A nanobody against a Rhodococcus CSD domain-containing protein

The nanobody covers a largely β-sheet face of its target, a CSD domain-containing protein from Rhodococcus. Aromatic side chains lie exposed across the strands, bordered by a short helix and by mostly polar loops.

Target sequence: MTSGLRSRSQYEEPTREHGTVHWFNPEQGFGLITPDDGGADVFVHFSEIAGNGFGTLHDGEVVVYEIDRTDQPPQARNVHALGVPSRHTA

Starting nanobody sequence: QVQLQESGGGLVQPGGSLRLSCAASGFTFITIVNYWVRQAPEKGLEWVSTIIGRRGTTYYKESVKGRFTVSRDNAKNTLYLQMNSLKPEDAAQYYCATADLTGSSPFPEYRGQGTQVTVSS

The two are predicted to dock like this:
Amino acid sequence: MTSGLRSRSQYEEPTREHGTVHWFNPEQGFGLITPDDGGADVFVHFSEIAGNGFGTLHDGEVVVYEIDRTDQPPQARNVHALGVPSRHTA
Amino acid sequence: QVQLQESGGGLVQPGGSLRLSCAASGFTFITIVNYWVRQAPEKGLEWVSTIIGRRGTTYYKESVKGRFTVSRDNAKNTLYLQMNSLKPEDAAQYYCATADLTGSSPFPEYRGQGTQVTVSS
Repeated sequence: MTSGLRSRSQYEEPTREHGTVHWFNPEQGFGLITPDDGGADVFVHFSEIAGNGFGTLHDGEVVVYEIDRTDQPPQARNVHALGVPSRHTA
Repeated sequence: QVQLQESGGGLVQPGGSLRLSCAASGFTFITIVNYWVRQAPEKGLEWVSTIIGRRGTTYYKESVKGRFTVSRDNAKNTLYLQMNSLKPEDAAQYYCATADLTGSSPFPEYRGQGTQVTVSS
């Protein structure tokens, strides 16, 4: 079951974004997320991927995450994958 | 040409401390991923700690949190790993590594020759 209820305001925290995994390298443990609303790609470290332990992401996965824009590149926090296969295009 | 040189390894008793250094030439640390990995005998490479970004956001392997601190000095182009409360399982060859965030995976990685940390009882 997807958690794709598409509610980006569920937590009412400062900055929550939807995005798509641009790429994730599981051997190095990091990657980049492309924000749905545009802007620079956002760095994601595997330790920020929420779940039953440290996880991985796959290219093209849809995610929701909190963004720290005070750094360059911006940093993702508390990243959740929104199930498979919730894709942007058909 | 990018070059990385680790130093600061050695022999220490359990509970002791070491500070590893990684001097870099040919680039600056500000916008790339810098990290420490280690390799013990009969084990693969194990990630230890990462520092990234202009502000220097840090990440740590769970087993070293509270004991290890990664940092960098951009003026000296040097990455550090302060290791406190060392345990026998921390004994390994430690490598600093860097990777450029541009391009697709896999992307270029530079890694030094390593420095040996030995923890003896």

Numbering runs sequentially along each chain and follows no antibody scheme. The target's strands present W23, F30, F43, H45, Q75 and R77, its helix spans F46 to E48, and one neighboring loop runs from T70 to P73. At the start, the binder's CDR3 lies over target W23 and F30, while CDR1 reaches F30 and F43. CDR2 stretches from target H45 to the D71 loop, and the binder's framework residue W47 rests against target H45 and F46.

All structures and binding effects here are computed, not measured in a laboratory. Each mutant is made from and compared with the template, the best design so far, which at first is the starting sequence.

1. Y59N replaces a CDR2 tyrosine that lies against target F43, H45 and E48 and hydrogen bonds to Q75 and R77. Predicted affinity decreases sharply, and the mutant cannot be placed reliably on the target. Asparagine is polar, but it is probably too short to reach the same partners, and it has no ring to lay against the sheet.

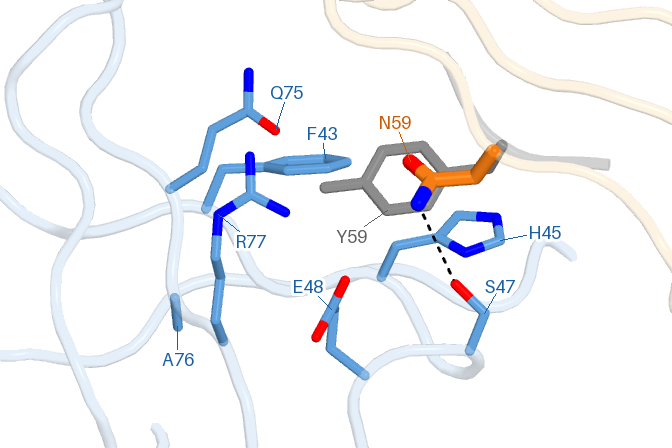
Y59N near target F43, H45, Q75 and R77, with the old side chain in gray, the new one in orange and target residues in blue. Throughout, dashed lines are the polar contacts of just the one model drawn; the text follows the consensus of the predictions, so the two can differ.

2. Y59F keeps the ring that meets target F43, H45 and E48, removing only the hydroxyl of the tyrosine that bonds to Q75 and R77. The result is a decrease in predicted affinity. The binding geometry is uncertain, but so small a chemical change suggests that the hydroxyl matters in its own right.

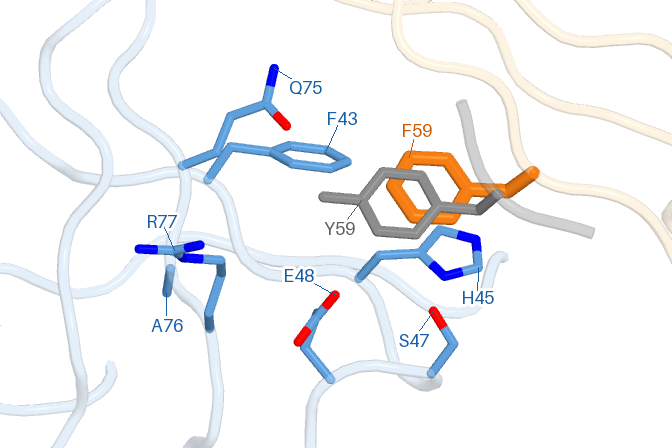
Y59F among target F43, H45, E48, Q75 and R77.

3. G53R + R55Y alters CDR2 in two places. G53 grazes target D71, Q72, P73 and Q75, while R55 forms a salt bridge with target D68, rests on D71 and bonds to it through the backbone. Predicted affinity decreases, with no dependable model of the complex. Losing the charge pair or crowding the target loop could each be responsible, and this mutant does not separate them.

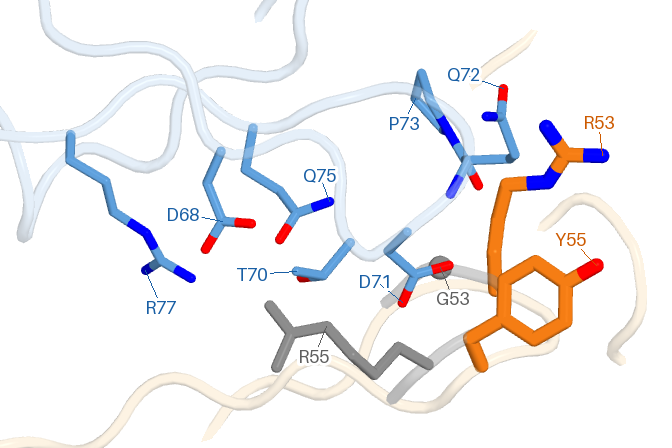
G53R + R55Y beside target D68, D71, Q72 and P73.

4. G103S adds a small polar side chain to a CDR3 glycine whose backbone hydrogen bonds to target W23. Predicted affinity increases, and this mutant becomes the template. S103 only brushes W23. Elsewhere, binder G56 gains a backbone hydrogen bond to target D71, while binder V33 and S105 lose their packing on target F43 and W23, respectively. These mixed changes do not clearly explain the gain, although serine may restrain a flexible loop.

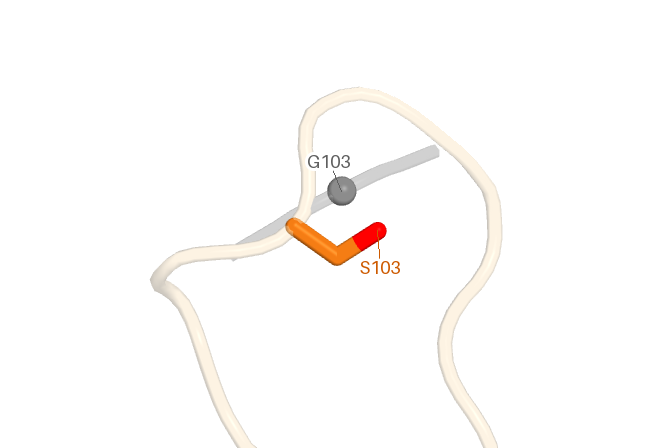
G103S in CDR3, with no target residue close enough to be drawn.

5. Y59S puts a short hydroxyl-bearing side chain in place of the tyrosine that spans target F43, H45 and E48 and bonds to Q75 and R77. A large decrease in predicted affinity follows, and no reliable binding mode emerges. A hydroxyl this near the backbone presumably cannot stand in for one held at the tip of a ring.

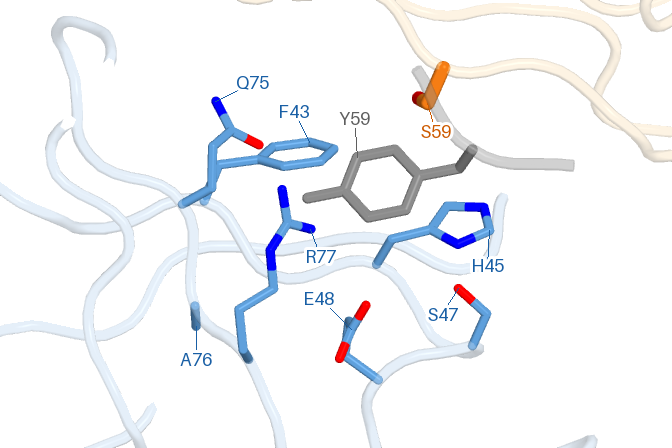
Y59S with target F43, H45, Q75 and R77.

6. T28D + F107G pairs a CDR1 mutation, at a position with no lasting target contact, with removal of a CDR3 ring that sits on target W23 and F30. Predicted affinity increases, and both mutations are carried forward. Binder D28 makes no lasting contact either, G107 skims target Q28, and binder P106 now settles on W23. Glycine may let CDR3 rearrange around that tryptophan, but neither mutation can be credited alone.

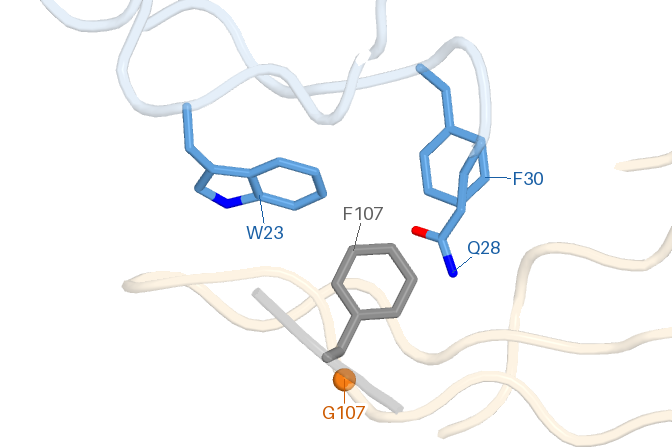
F107G next to target W23, Q28 and F30.

7. Y59F is made on the updated template, where the tyrosine contacts target F43 and H45 and hydrogen bonds to Q75 and R77. Here predicted affinity decreases steeply. The phenylalanine ring still meets F43 and H45, but the hydrogen bonds are gone. This supports the inference that ring packing is only part of the tyrosine's job and that its polar tip contributes substantially.

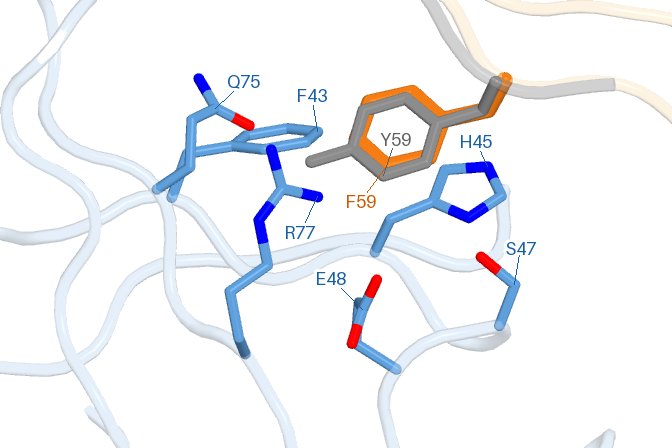
Y59F facing target F43, H45, Q75 and R77.

8. T50L + T57S changes two CDR2 threonines. T50 leans on target H45, while T57 touches target Q75 and bonds to D71 through both backbone and side chain. The pair decreases predicted affinity. S57 retains the same contacts, whereas L50 leaves H45 for target F30 and F43. That shift makes leucine the likelier cause, though the methyl group lost at position 57 may also count.

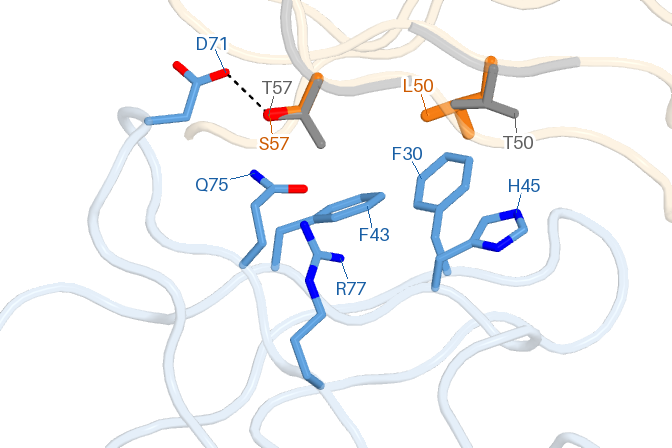
T50L + T57S with target F30, F43, H45, D71 and Q75.

9. V33Y swaps a compact CDR1 side chain resting on target F30 for a large aromatic one. Predicted affinity decreases greatly, and the nanobody's placement becomes uncertain. The space above F30 probably cannot take a tyrosine without disturbing the surrounding interface.

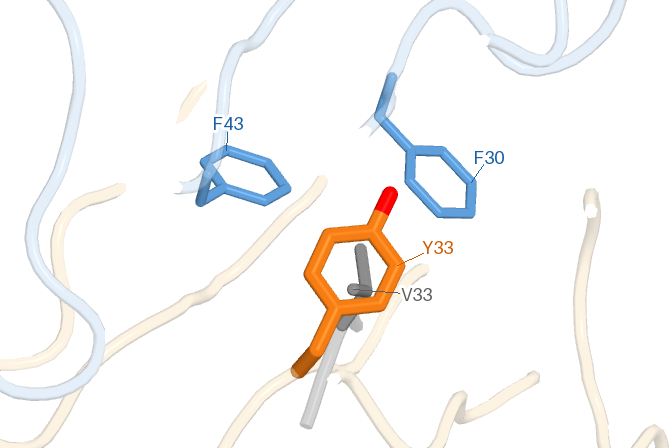
V33Y beside target F30 and F43.

10. S105N exchanges a CDR3 serine in glancing contact with target W23 for a somewhat larger polar residue. Predicted affinity is essentially unchanged, so the template keeps serine. N105 has no persistent contact with the target, which fits a peripheral position where neither side chain contributes much.

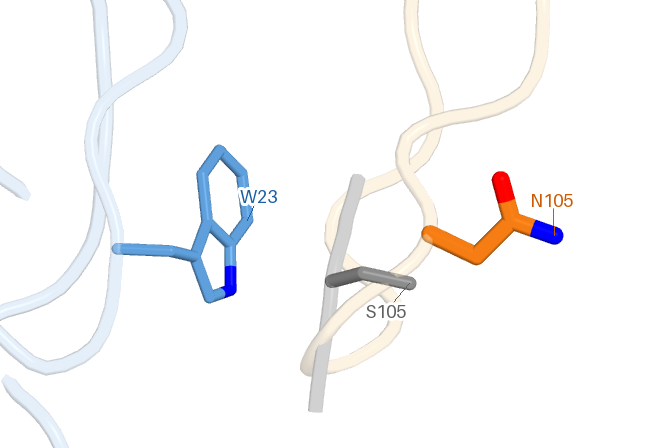
S105N near target W23.

11. V33A trims two methyl groups from the valine that touches target F30. This brings a decrease in predicted affinity. Alanine still reaches F30, so the partner is the same, but the smaller side chain likely buries less of the ring's hydrophobic surface.

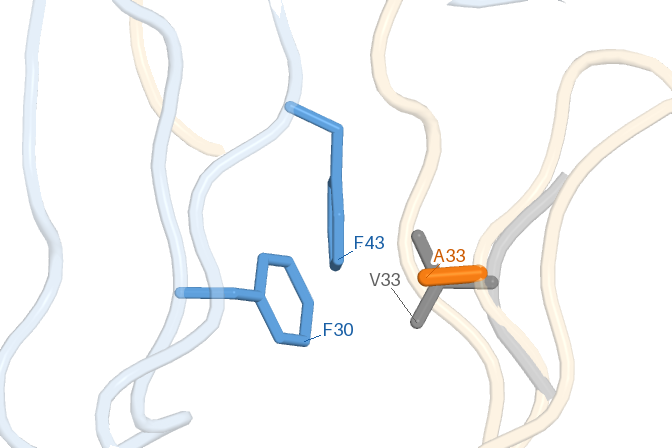
V33A alongside target F30 and F43.

12. I32Y places an aromatic residue at a CDR1 position that has no sustained contact with the target. Predicted affinity increases, and the mutation joins the template. Y32 forms no sustained contact either, but binder V33 regains target F43 and binder R54 now packs against target Q72. The benefit appears indirect, perhaps arising from how the tyrosine supports CDR1 and the adjacent CDR2.

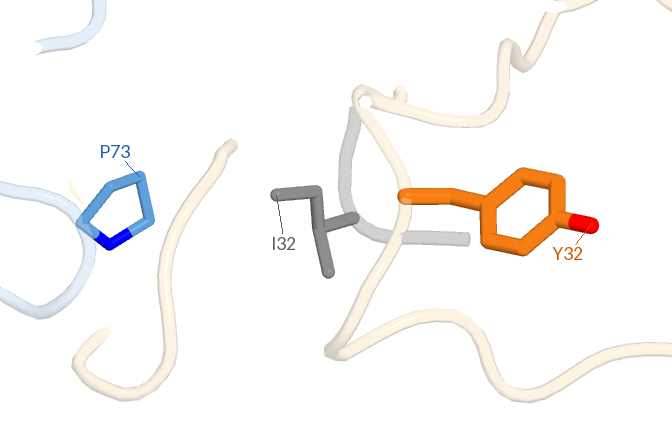
I32Y with target P73.

13. G53K + R54Y changes adjacent CDR2 residues. G53 lightly touches target D71, Q72 and P73, while R54 lies against Q72 and uses its backbone to bond to D71 and to the backbone of Q72. There is a large decrease in predicted affinity, and the modelled complex is too uncertain to read. Either mutation could upset the close approach that these backbone bonds require.

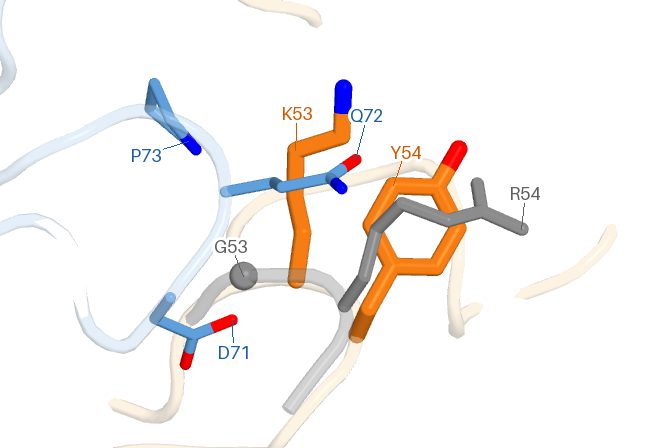
G53K + R54Y at target D71, Q72 and P73.

14. G53S alone gives a small side chain to the glycine that skirts target D71, Q72 and P73. Predicted affinity decreases sharply. S53 touches and hydrogen bonds to D71, and new contacts form from binder Y35 and E109 to target Q28 and from binder S104 to target H22. However, binder G56 and T57 lose their backbone bonds to D71, and binder T50 loses its bond to target H45. Even serine seems to unseat CDR2, suggesting that glycine's small size or backbone freedom is needed here.

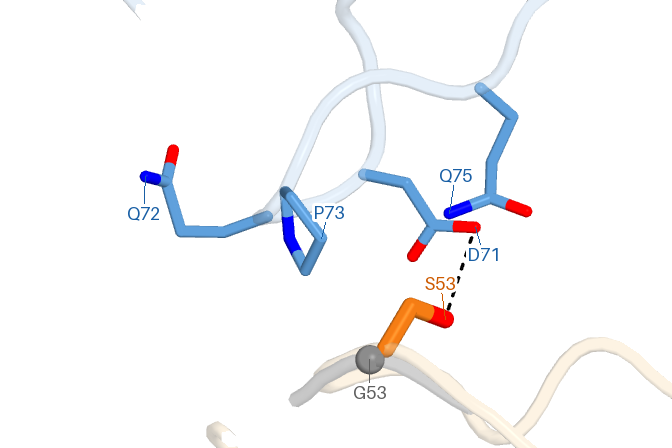
G53S beside target D71, Q72, P73 and Q75.

15. Y59H + E109N replaces the tyrosine that sits on target F43 and H45 and bonds to Q75 and R77, along with a CDR3 glutamate that just reaches target Q28. Together they greatly decrease predicted affinity. H59 keeps H45 and bonds to target S47 but gives up F43, Q75 and R77, and binder Y35 comes off target F30. N109 still grazes Q28. Given the other mutants at position 59, histidine is the likelier cause, though it is not tested alone.

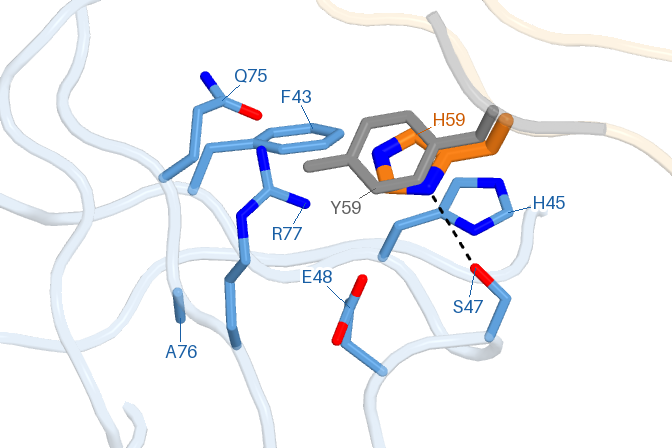
Y59H among target F43, H45, S47, Q75 and R77.

16. A99L enlarges a CDR3 alanine that lies against target F30. Predicted affinity decreases by a wide margin, and no trustworthy bound arrangement is found. Leucine suits an aromatic partner chemically, so the probable obstacle is room: a methyl group may already fill this gap.

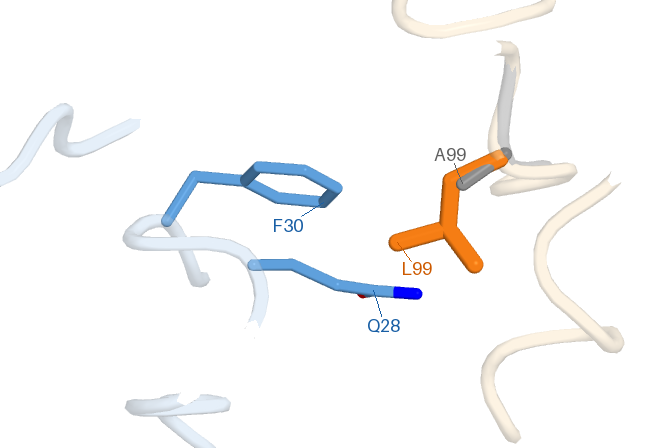
A99L laid onto the template's pose, with target Q28 and F30.

17. V33A is made on the template carrying I32Y, in which the valine contacts both target F30 and F43. The decrease in predicted affinity is large. Alanine holds on to F30 but falls short of F43. The mutation costs more than in mutant 11, plausibly because valine now bridges the two rings.

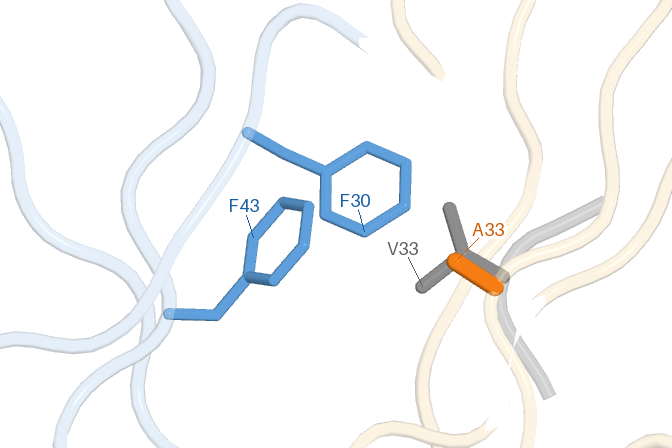
V33A with target F30 and F43.

18. T50Y introduces a long aromatic side chain where threonine both rests on and hydrogen bonds to target H45. Predicted affinity decreases. Y50 contacts target F30 and H45 and bonds to the backbone of target Q28, but the bond to H45 is lost. As with leucine, reaching farther across the sheet apparently does not make up for threonine's close fit to the histidine.

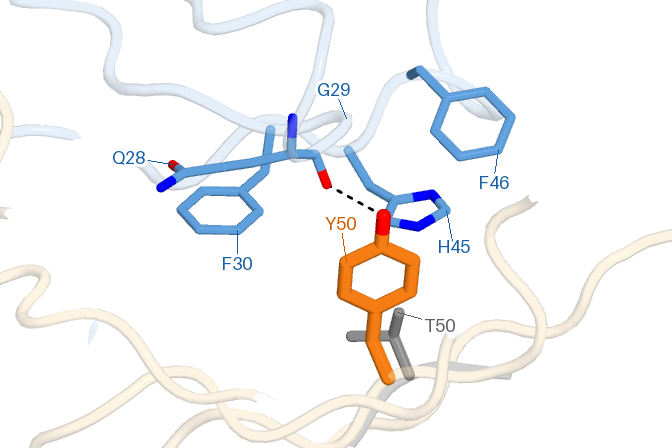
T50Y near target Q28, F30, H45 and F46.

19. V33F sets a phenyl ring in place of the valine that bridges target F30 and F43. Predicted affinity decreases strongly. F33 touches the same rings, so the contacts alone do not explain the loss. Taken with tyrosine and alanine, the result suggests a narrow size preference, with aromatic residues too bulky and alanine too small.

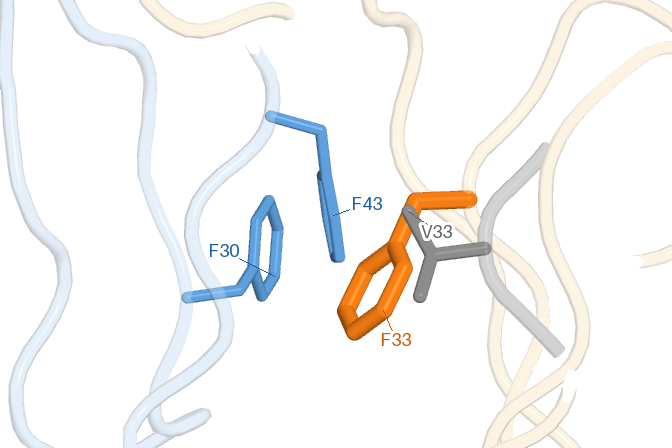
V33F against target F30 and F43.

The best design overall is mutant 12, which carries T28D + I32Y + G103S + F107G. Its predicted affinity is far higher than that of the starting nanobody, and its interface is modelled with confidence.

Final sequence: QVQLQESGGGLVQPGGSLRLSCAASGFDFITYVNYWVRQAPEKGLEWVSTIIGRRGTTYYKESVKGRFTVSRDNAKNTLYLQMNSLKPEDAAQYYCATADLTSSSPGPEYRGQGTQVTVSS

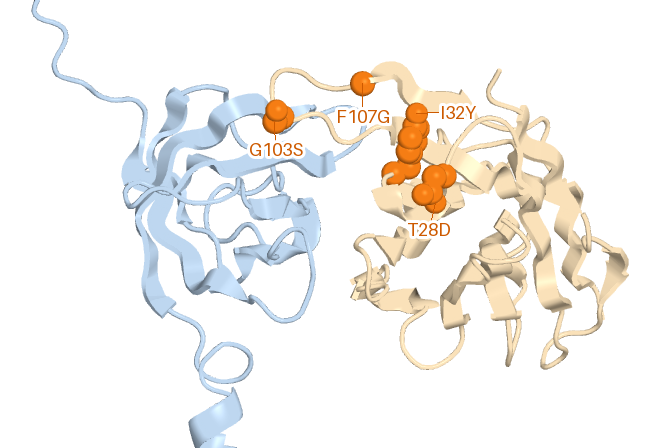
The whole final complex, with the target in pale blue, the binder in pale orange and the side chains that differ from the start as orange spheres.

Against this target, the predictions favor closely fitted hydrophobic side chains over the aromatic sheet. Binder V33 bridges target F30 and F43, binder Y35 and A99 meet F30, and binder I52 meets F43. Binder L101 spans target W23, F30, L32 and F43, while binder W47 covers target H45 and F46. Of these binder positions only 33 and 99 are varied, and they favor valine and alanine, respectively.

In CDR2, the predictions favor tyrosine at 59, with its ring on target F43 and H45 and its hydroxyl toward Q75 and R77. They also favor a small polar threonine at 50 beside target H45, and glycine at 53, which appears to let the backbone of binder residues 54 to 57 bond to target D71 and Q72.

There is more latitude around this core. The favored CDR3 has serine at 103 and glycine at 107, the latter tested only with T28D. Its P106 lies on target W23 and N25, and the backbones of its T102 and S103 bond to target W23 and H22. Tyrosine at binder position 32 is favored despite having no steady contact. The changes to avoid are replacing Y59, adding a side chain at 53, adding bulk at 33, 50 or 99, and shrinking V33, even when the substitute offers new contacts of its own.